# Editing a minibinder against a MarR family regulator

The starting design is a 74-residue minibinder that rests two helices against a MarR family transcriptional regulator from Bradyrhizobium. Computation, with no measurement behind it, supplies every structure here and every verdict on whether an edit strengthens, weakens or maintains binding.

Target sequence: MPPVGYKTLLSDETVQAAKALRLALEPFVKENPTIPVSYIISFLAVAEKEGMPVSTYANEVGIVKAVMTRHLLDLGERDRRGNEGMKLVERKQDRQDLRIIRTFISEKGAALMSKVRHAWENGVRMASVNDVNCMGQQLSWRAEKLND

Starting binder: GEEDEKLPGDAFETAGELRALAREMADMAAENDSYNPEDLVEAFLNEYEGDEYAEEYARIFERFAREELRKRQQ

Backbone model:
């Protein structure tokens, strides 16, 4: 509820979209509390189309291949410094051309994306419940309907 | 030591970082029963295309890749 005596600018629908996105991002933050947004975007590009060379993801996201390579290393087994990476993706040589490296979602990455998907879907369902509440329903309908 | 040697540019700070990458790529290659360092160098150059120092990095990387692959053939 807004503070007494103040108007707020966002519609209920827009507020709910903000909540859905925040909840969907939580699994990434739990994995790495300081994760850059660019890393999340790069990981999602891989999730959209697994098994492609770095040029595919660099072109899709609109960044230079060397920068995308840095992201994929840090998201993978070992970061560019040689330290443990996030282990959300796996890099493998193409079996027919060993000079090509392709990137796949790891088991850990798939589990993370399942949490992201469920959080996003719950946010959409919560928006539907809020629409009913906006029709004069009791406040008791609000948060308790999140995980029916 | 050699791995503490500072490198030009922004992609890698020290030679040790290139060895760490060579270890990872040698592991990938060994998983495919491949021990050809030229494949790793080509993959490296393709991955770092556009970096000002890619060729200098690749020369250092190649030395480490040859060493790491030989270890895995033993």
């Amino acid at each position: 509820m807004p503070p007494v005596g103040y108007k707020t600018l966002l519609s209920d629908e827009t507020v709910q979209a903000a909540k859905a996105l925040r909840l969907a991002l939580e699994p990434f933050v739990k994995e790495n509390p300081t994760i850059p947004v660019s890393y999340i975007i790069s990981f999602l590009a891989v999730a959209e189309k697994e098994g492609m060379p770095v040029s595919t993801y660099a072109n899709e996201v609109g960044i230079v291949k060397a920068v995308m390579t840095r992201h994929l290393l840090d998201l993978g087994e070992r970061d560019r410094r040689g330290n443990e990476g996030m282990k959300l993706v796996e890099r493998k040589q193409d079996r027919q051309d060993l000079r090509i490296i392709r990137t796949f979602i790891s088991e850990k990455g798939a589990a993370l994306m399942s949490k992201v998907r469920h959080a996003w879907e719950n946010g959409v369902r919560m928006a539907s419940v809020n629409d009913v509440n906006c029709m004069g329903q009791q406040l008791s309908w609000r948060a308790e309907k999140l995980n029916d | 030591g050699e791995e503490d040697e500072k490198l030009p540019g922004d992609a890698f700070e020290t030679a040790g970082e290139l060895r760490a990458l060579a270890r990872e790529m040698a592991d990938m290659a060994a998983e495919n029963d491949s021990y050809n360092p030229e494949d790793l160098v080509e993959a490296f150059l393709n991955e770092y295309e556009g970096d000002e120092y890619a060729e200098e990095y690749a020369r250092i990387f190649e030395r480490f890749a040859r060493e790491e692959l030989r270890k895995r053939q033993q």

Along the binder's first helix and the loop before it, Glu13 and Glu17 form salt bridges with target Arg81, and Leu21 lies against target Leu73. Further on, binder Met28, Ala29 and Asn32 meet the target's Arg91, Lys92, Gln93 and Leu98. On the second helix, Asp39, Glu42 and Ala43 gather around target Arg99, while Tyr48 rests on target Thr69. Binder Glu47 pairs with target Arg91, and binder Glu49 with target Lys65.

Each variant is built on, and compared with, the best design so far, called the parent sequence. Edits always refer to binder positions.

1. L21M leaves the score essentially unchanged. Binder Leu21, in the first helix, leans on target Leu73, and methionine does the same. Both side chains are hydrophobic and similar in size, which probably lets either cover this nonpolar spot. The parent sequence keeps its leucine.

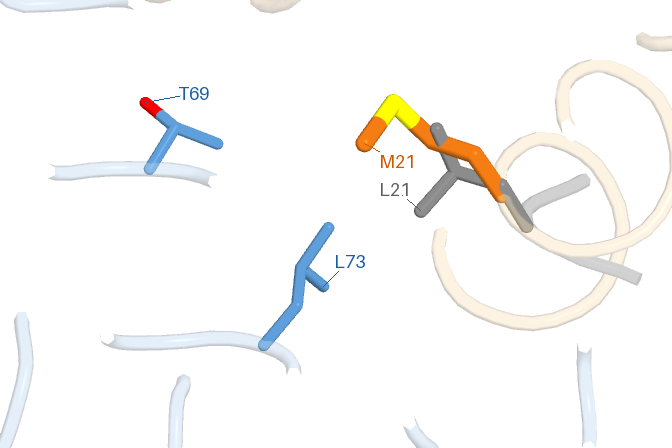
L21M near target Thr69 and Leu73, with the old side chain in gray, the new one in orange and the target's residues in blue. Here and below, any dashes link polar atoms that lie close in one sampled model; only those that persist from model to model count as bonds in the text.

2. M28I/Y53N is inferior by the score. Binder Met28 had lain against target Arg91 and Lys92, while Tyr53, in a loop, had no consistent contact with the target. The variant cannot be placed reliably, so its contacts are unknown. Branched isoleucine may fit less easily than flexible methionine, but losing the tyrosine could also disturb the binder itself. Neither edit is kept.

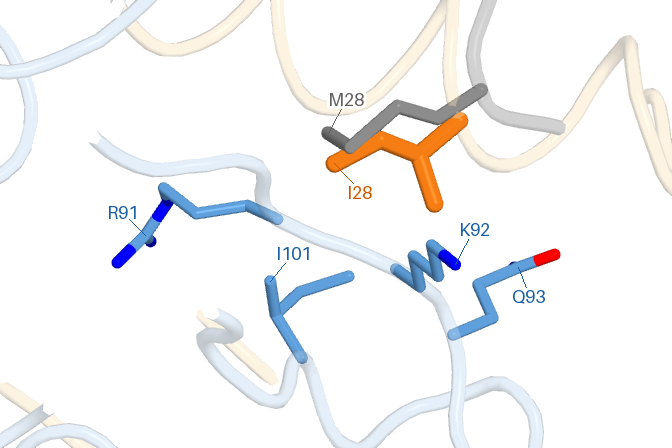
M28I beside target Arg91, Lys92, Gln93 and Ile101.

3. With E17P/L40K, the modelled interface deteriorates sharply, and no dependable binding position emerges. Proline removes the charge that binder Glu17 offered target Arg81, and it tends to disrupt helices. Lysine puts a positive charge in the second helix, where Leu40 only grazed target Gln93. Either could be responsible, and both are dropped.

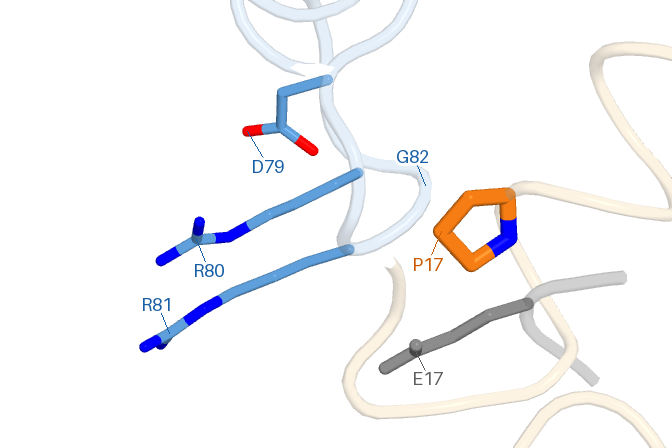
E17P with target Asp79, Arg80, Arg81 and Gly82.

4. D39H/E42G improves the modelled interface. In the second helix, histidine takes over the aspartate's packing against target Leu98 and Arg99. Glycine gives up most of the glutamate's contact with Arg99, while binder Asn46 gains a hydrogen bond to that arginine's backbone. Neither acid had formed a salt bridge there, so this target loop may care more about fit than charge. The credit cannot be divided, and both edits enter the parent sequence.

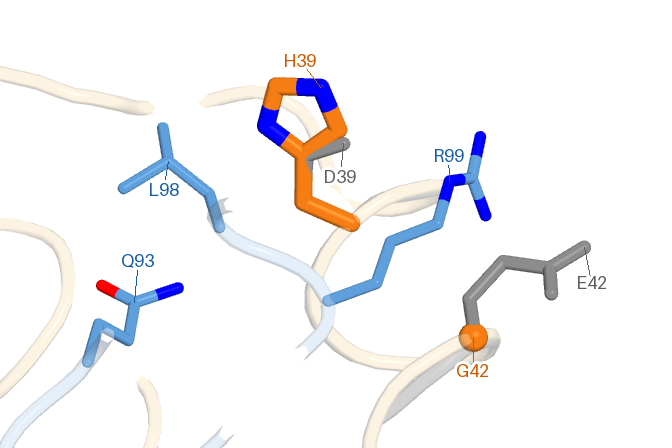
D39H and E42G alongside target Gln93, Leu98 and Arg99.

5. M28I/Y48E is far inferior by the score. In the parent sequence, Met28 touches target Arg91, Lys92 and Ile101, and Tyr48 covers Ala66 and Thr69 on a target helix. The variant's placement is too uncertain to read. M28I also appeared in the milder loss of variant 2, so trading a broad ring for a charge at position 48 may add to the damage, although the parent sequences differ. The pair is discarded.

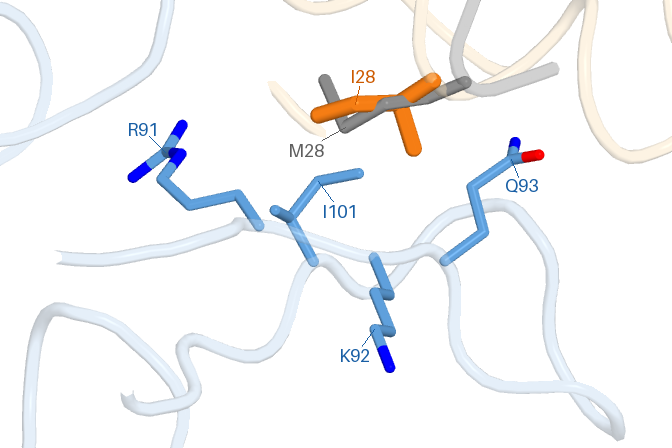
M28I among target Arg91, Lys92, Gln93 and Ile101.

6. The modelled interface holds level with E38D. Binder Glu38, in the second helix, only brushes target Arg99, and the shorter aspartate makes no lasting contact. Elsewhere, binder Met28 gains packing on target Gln93, while binder Glu17 and Met25 lose theirs on target Arg80 and Ile101. Position 38 seems peripheral, and the glutamate stays.

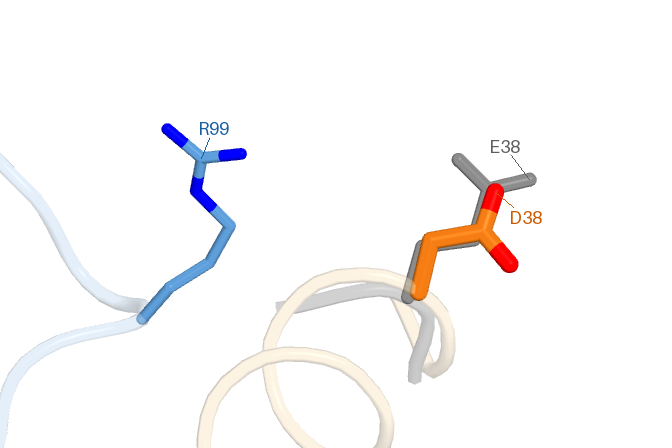
E38D and target Arg99.

7. A20T/L40H scores as greatly inferior. Binder Ala20, in the first helix, had been in faint contact with the target loop from Arg80 to Gly82, as had Leu40 with target Gln93. No trustworthy pose remains. Threonine is bulkier than alanine and less suited to a helix, and histidine may replace a leucine that helps the binder fold. Neither explanation is isolated, and neither edit survives.

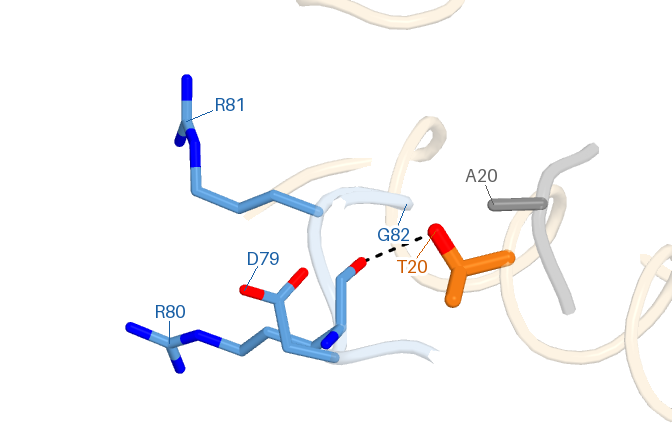
A20T next to target Asp79, Arg80, Arg81 and Gly82.

8. T14D is superior by the score. Binder Thr14, in the loop before the first helix, had no regular partner, whereas aspartate forms a salt bridge with target Arg81. Binder Glu17 also gains a bridge to target Arg80, Ala20 settles against Arg81, and Ala11 makes a backbone hydrogen bond with target Arg70. These gains appear to outweigh the contacts that binder Glu47 loses with target Thr69 and Ile101. An extra acid plausibly suits such an arginine-rich loop, and Asp14 is carried forward.

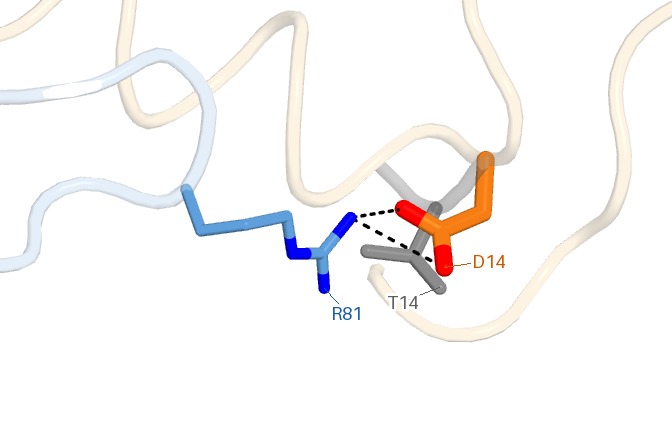
T14D with target Arg81.

9. Under E24Y, the modelled interface improves. Binder Glu24, in the first helix, had touched target Leu73 and formed a salt bridge with Arg91. Tyrosine gives up that bridge, keeps Leu73 and lies against target Arg78, where binder Asp27 now packs and forms a bridge of its own. Binder Met28 slips away from target Lys92 and Ile101. The ring may suit both the leucine and the arginine's flat charged group, while helping to bring Asp27 into play. Tyr24 joins the parent sequence.

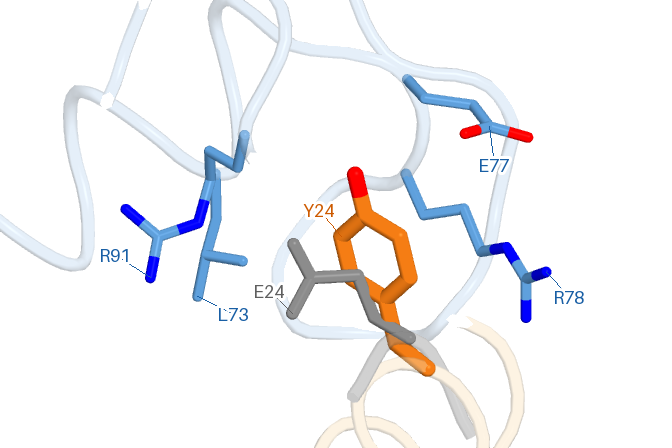
E24Y amid target Leu73, Glu77, Arg78 and Arg91.

10. N32K comes out inferior by the score. Binder Asn32, in the first helix, hydrogen-bonds to target Gln93 and rests on Leu98, but lysine hardly reaches either. The backbone hydrogen bond between binder Ala29 and Gln93 also goes, as does packing by binder Met25 and His39. A short neutral amide seems to fit here better than a long positive side chain, so asparagine is retained.

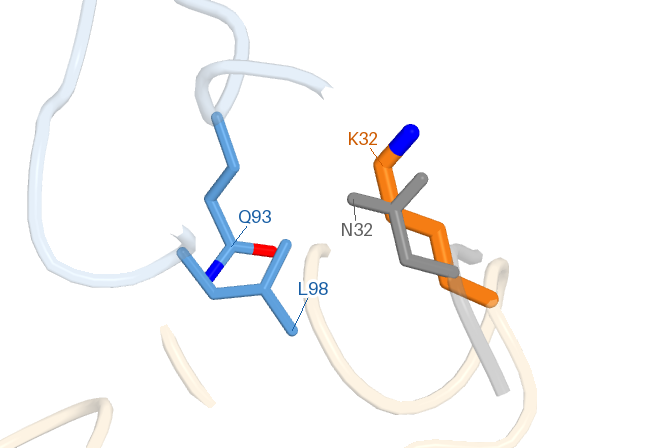
N32K near target Gln93 and Leu98.

11. D14N/E47D is about even by the score. Asparagine at binder position 14 loses the salt bridge to target Arg81. In the second helix, aspartate preserves Glu47's bridge to target Arg91 and exchanges packing on Val54 for packing and a backbone hydrogen bond with Thr69. Either the bridge at position 14 is dispensable or the second edit compensates for it, and this pair cannot tell us which. The parent sequence stands.

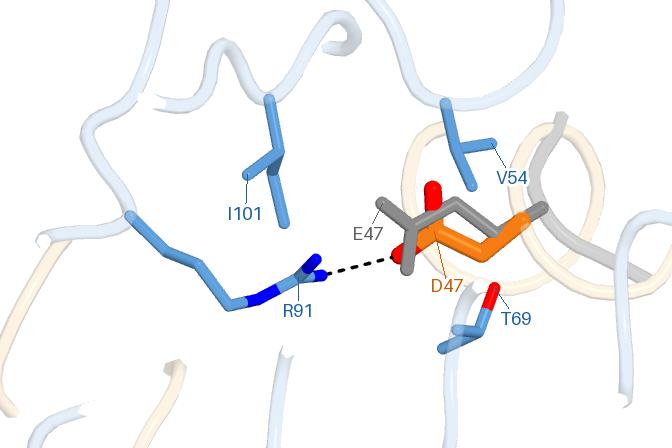
E47D with target Val54, Thr69, Arg91 and Ile101.

12. The modelled interface deteriorates badly with A20L/Y24E. Leucine extends binder position 20's contact from target Arg81 to Gly82, while the restored glutamate only skims Leu73 and Arg78. Binder Asp14 loses its bridge to Arg81, and binder Glu17 and Asp27 lose packing on Arg81 and Arg78, respectively. Undoing variant 9 probably costs something, and the leucine may crowd the loop as well. Both edits are left behind.

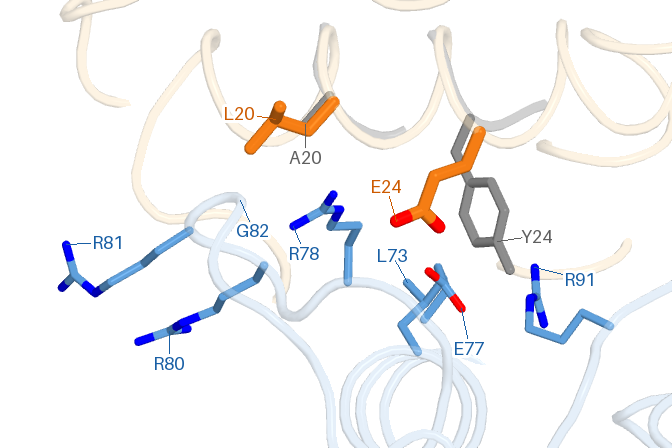
Y24E and A20L with target Leu73, Glu77, Arg78, Arg80, Arg81, Gly82 and Arg91.

13. D14Y is inferior by a wide margin in the score. Tyrosine forfeits binder Asp14's bridge to target Arg81 and finds no stable contact in return. Binder Glu17 and Asp27 also lose packing on target Arg80 and Arg78, though Met28 and Glu47 gain contacts elsewhere. Asparagine lost the same bridge in variant 11 without a net penalty, albeit with a second edit, so the ring's bulk may be part of the problem. Asp14 remains.

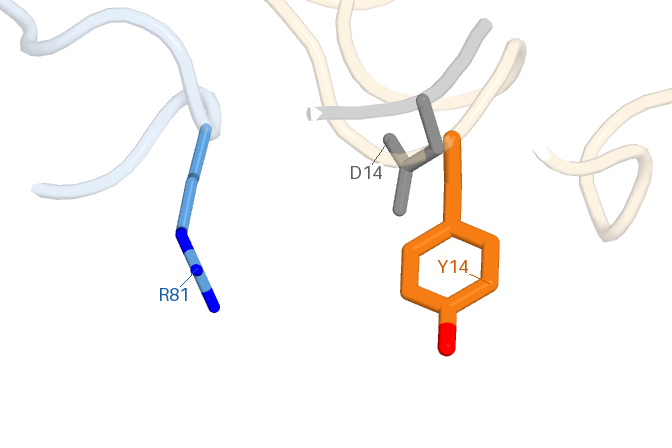
D14Y beside target Arg81.

14. For E17K/M28Y, the modelled interface deteriorates severely, and the binder has no reliable placement. Lysine reverses the charge of binder Glu17, which lay against target Arg80 and Arg81, so repulsion is a likely contributor. Tyrosine also adds bulk where Met28 now only lightly touches target Arg91, Gln93 and Ile101. Their effects cannot be separated, and neither is adopted.

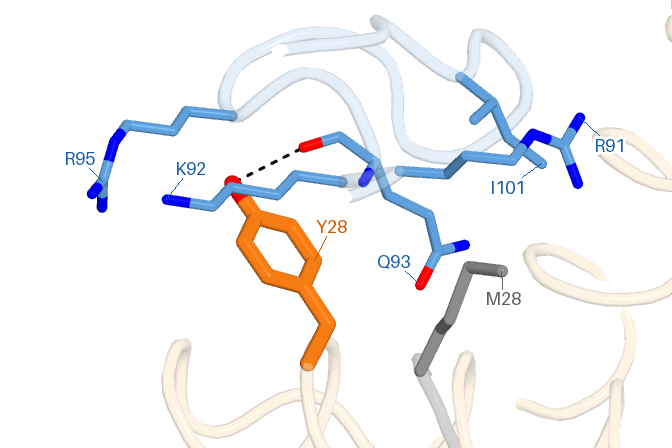
M28Y near target Arg91, Lys92, Gln93, Arg95 and Ile101.

15. By the score, Y24F/L40Y is much inferior. Phenylalanine at binder position 24 keeps target Arg78 but loses Leu73, and binder Asp27 loses both its packing and its bridge with Arg78. Tyrosine at position 40 presses more fully on target Gln93, whose hydrogen bond with binder Ala29 disappears. The missing hydroxyl could matter, or the larger residue at 40 could shift the binder. The parent sequence is unchanged.

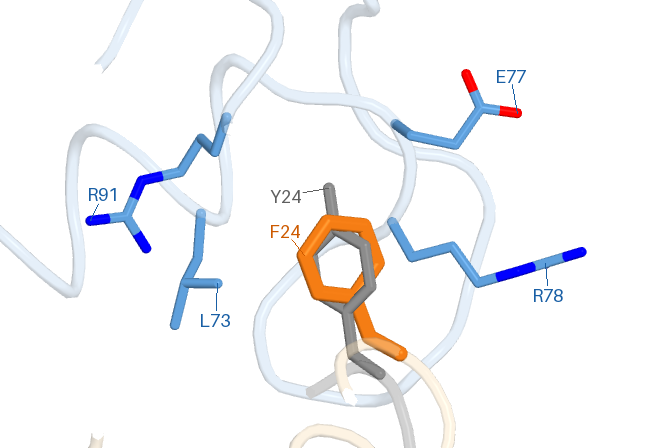
Y24F with target Leu73, Glu77, Arg78 and Arg91.

16. E17Y makes the modelled interface deteriorate steeply. Tyrosine touches and hydrogen-bonds to target Arg81, but it lacks binder Glu17's salt bridge and its contact with Arg80. Binder Asp14's bridge is lost too, along with Asp27's packing on target Arg78, while Glu47 regains contacts with target Thr69. A large neutral ring appears to be a poor substitute for an acid against these arginines, and the edit is dropped.

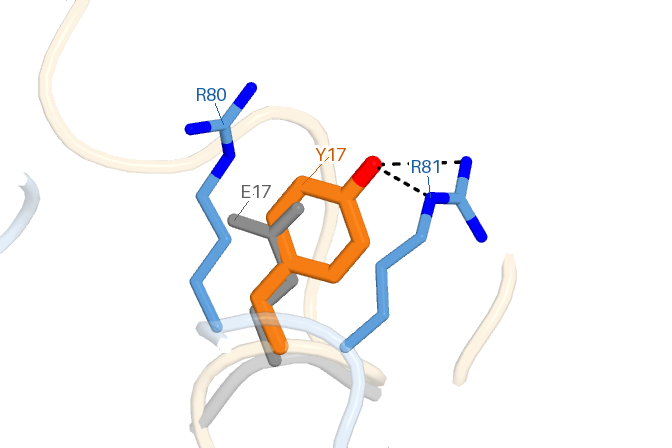
E17Y facing target Arg80 and Arg81.

17. Y24W proves far inferior by the score. Tryptophan keeps binder Tyr24's contacts with target Leu73 and Arg78 and also reaches Arg91 and Ile101. Binder Met28 and Glu47 gain contacts too, while Ala29 loses its backbone hydrogen bond with target Gln93. These changes do not readily explain so large a loss, though the bigger ring may strain the fit. Tyrosine stays.

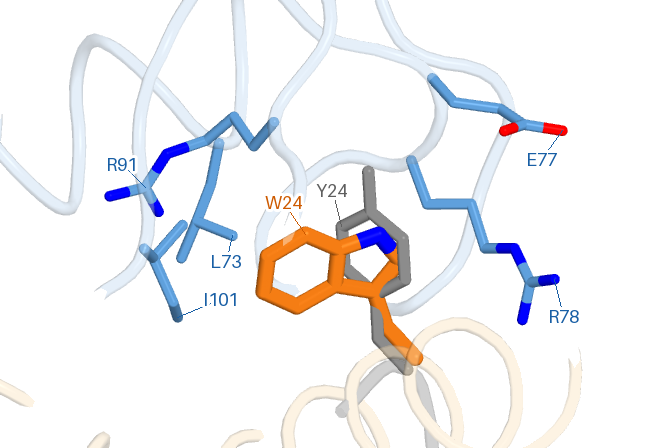
Y24W among target Leu73, Glu77, Arg78, Arg91 and Ile101.

18. With E17D, the modelled interface deteriorates. Aspartate at binder position 17 still forms a salt bridge with target Arg81 but no longer touches Arg80. Binder Asp14's bridge and Asp27's packing on target Arg78 also go, despite gains for Glu47 at target Thr69. Since the charge is preserved, the loss suggests that glutamate's extra reach matters. The edit is not kept.

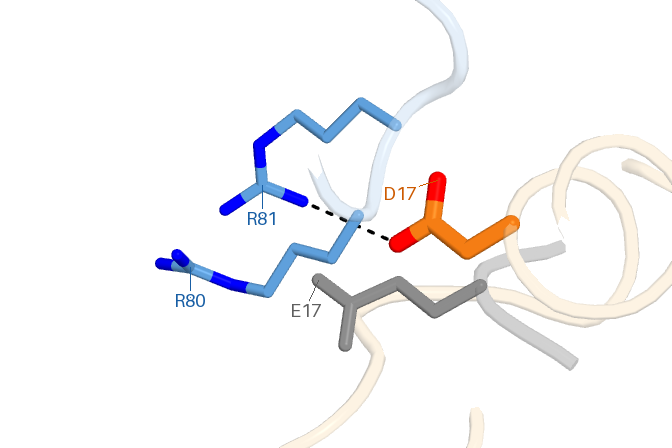
E17D against target Arg80 and Arg81.

19. The score marks E17Q as inferior. Glutamine matches binder Glu17 in length and still lies on target Arg81, but it has no salt bridge and loses Arg80. Binder Asp14 and Ala20 lose their hold on Arg81 as well. Taken with the aspartate result, this suggests that position 17 needs both length and negative charge. Glutamate is retained.

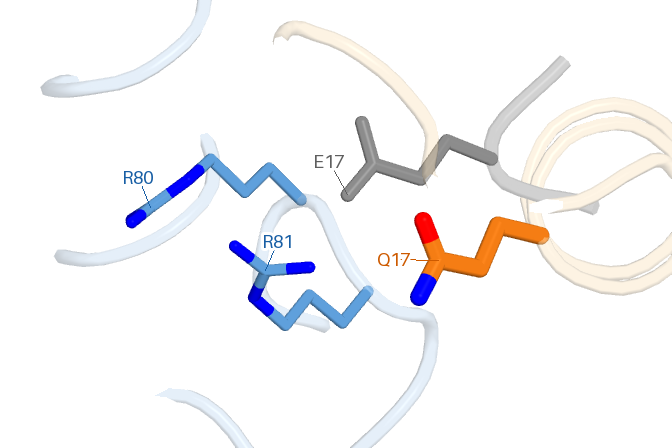
E17Q alongside target Arg80 and Arg81.

The best design overall is variant 9, which carries T14D/E24Y/D39H/E42G. It is far superior to the starting design by the score, and its interface is predicted with confidence.

Final binder: GEEDEKLPGDAFEDAGELRALARYMADMAAENDSYNPEHLVGAFLNEYEGDEYAEEYARIFERFAREELRKRQQ

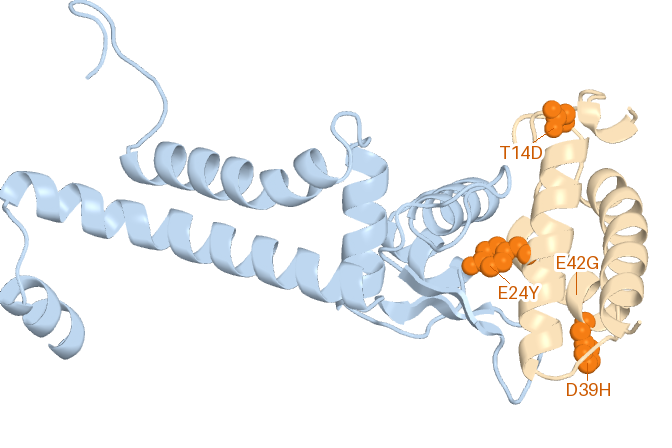
The whole final complex, with the target in pale blue, the binder in pale orange and the side chains that differ from the start as orange spheres.

The predictions favor a binder that meets the target's Arg78, Arg80 and Arg81 loop with well-placed acids. Glutamate at binder position 17 has the strongest support, since shortening it, neutralizing it or replacing it with a ring each lowers predicted binding. Aspartate at 14 is preferred to threonine or tyrosine, though its salt bridge may not be essential. Tyrosine at 24 spans target Leu73 and Arg78, with binder Asp27 pairing with that arginine, and position 21 accepts either leucine or methionine against Leu73.

Across the rest of the site, the models favor asparagine at binder position 32 for target Gln93, and His39 together with Gly42 beside target Leu98 and Arg99. Binder Glu47 and Glu49 supply acids for target Arg91 and Lys65, and Tyr48 covers target Ala66 and Thr69, although no single edit tests these three.

The predictions argue against tyrosine at 14 or 17, tryptophan at 24 and lysine at 32. Enlarging Ala20, or replacing Met28, Leu40 or Tyr48, also calls for caution, though those edits fared poorly only in pairs. What the models favor is side chains of suitable size and charge, and touching more of the target does not by itself raise predicted binding.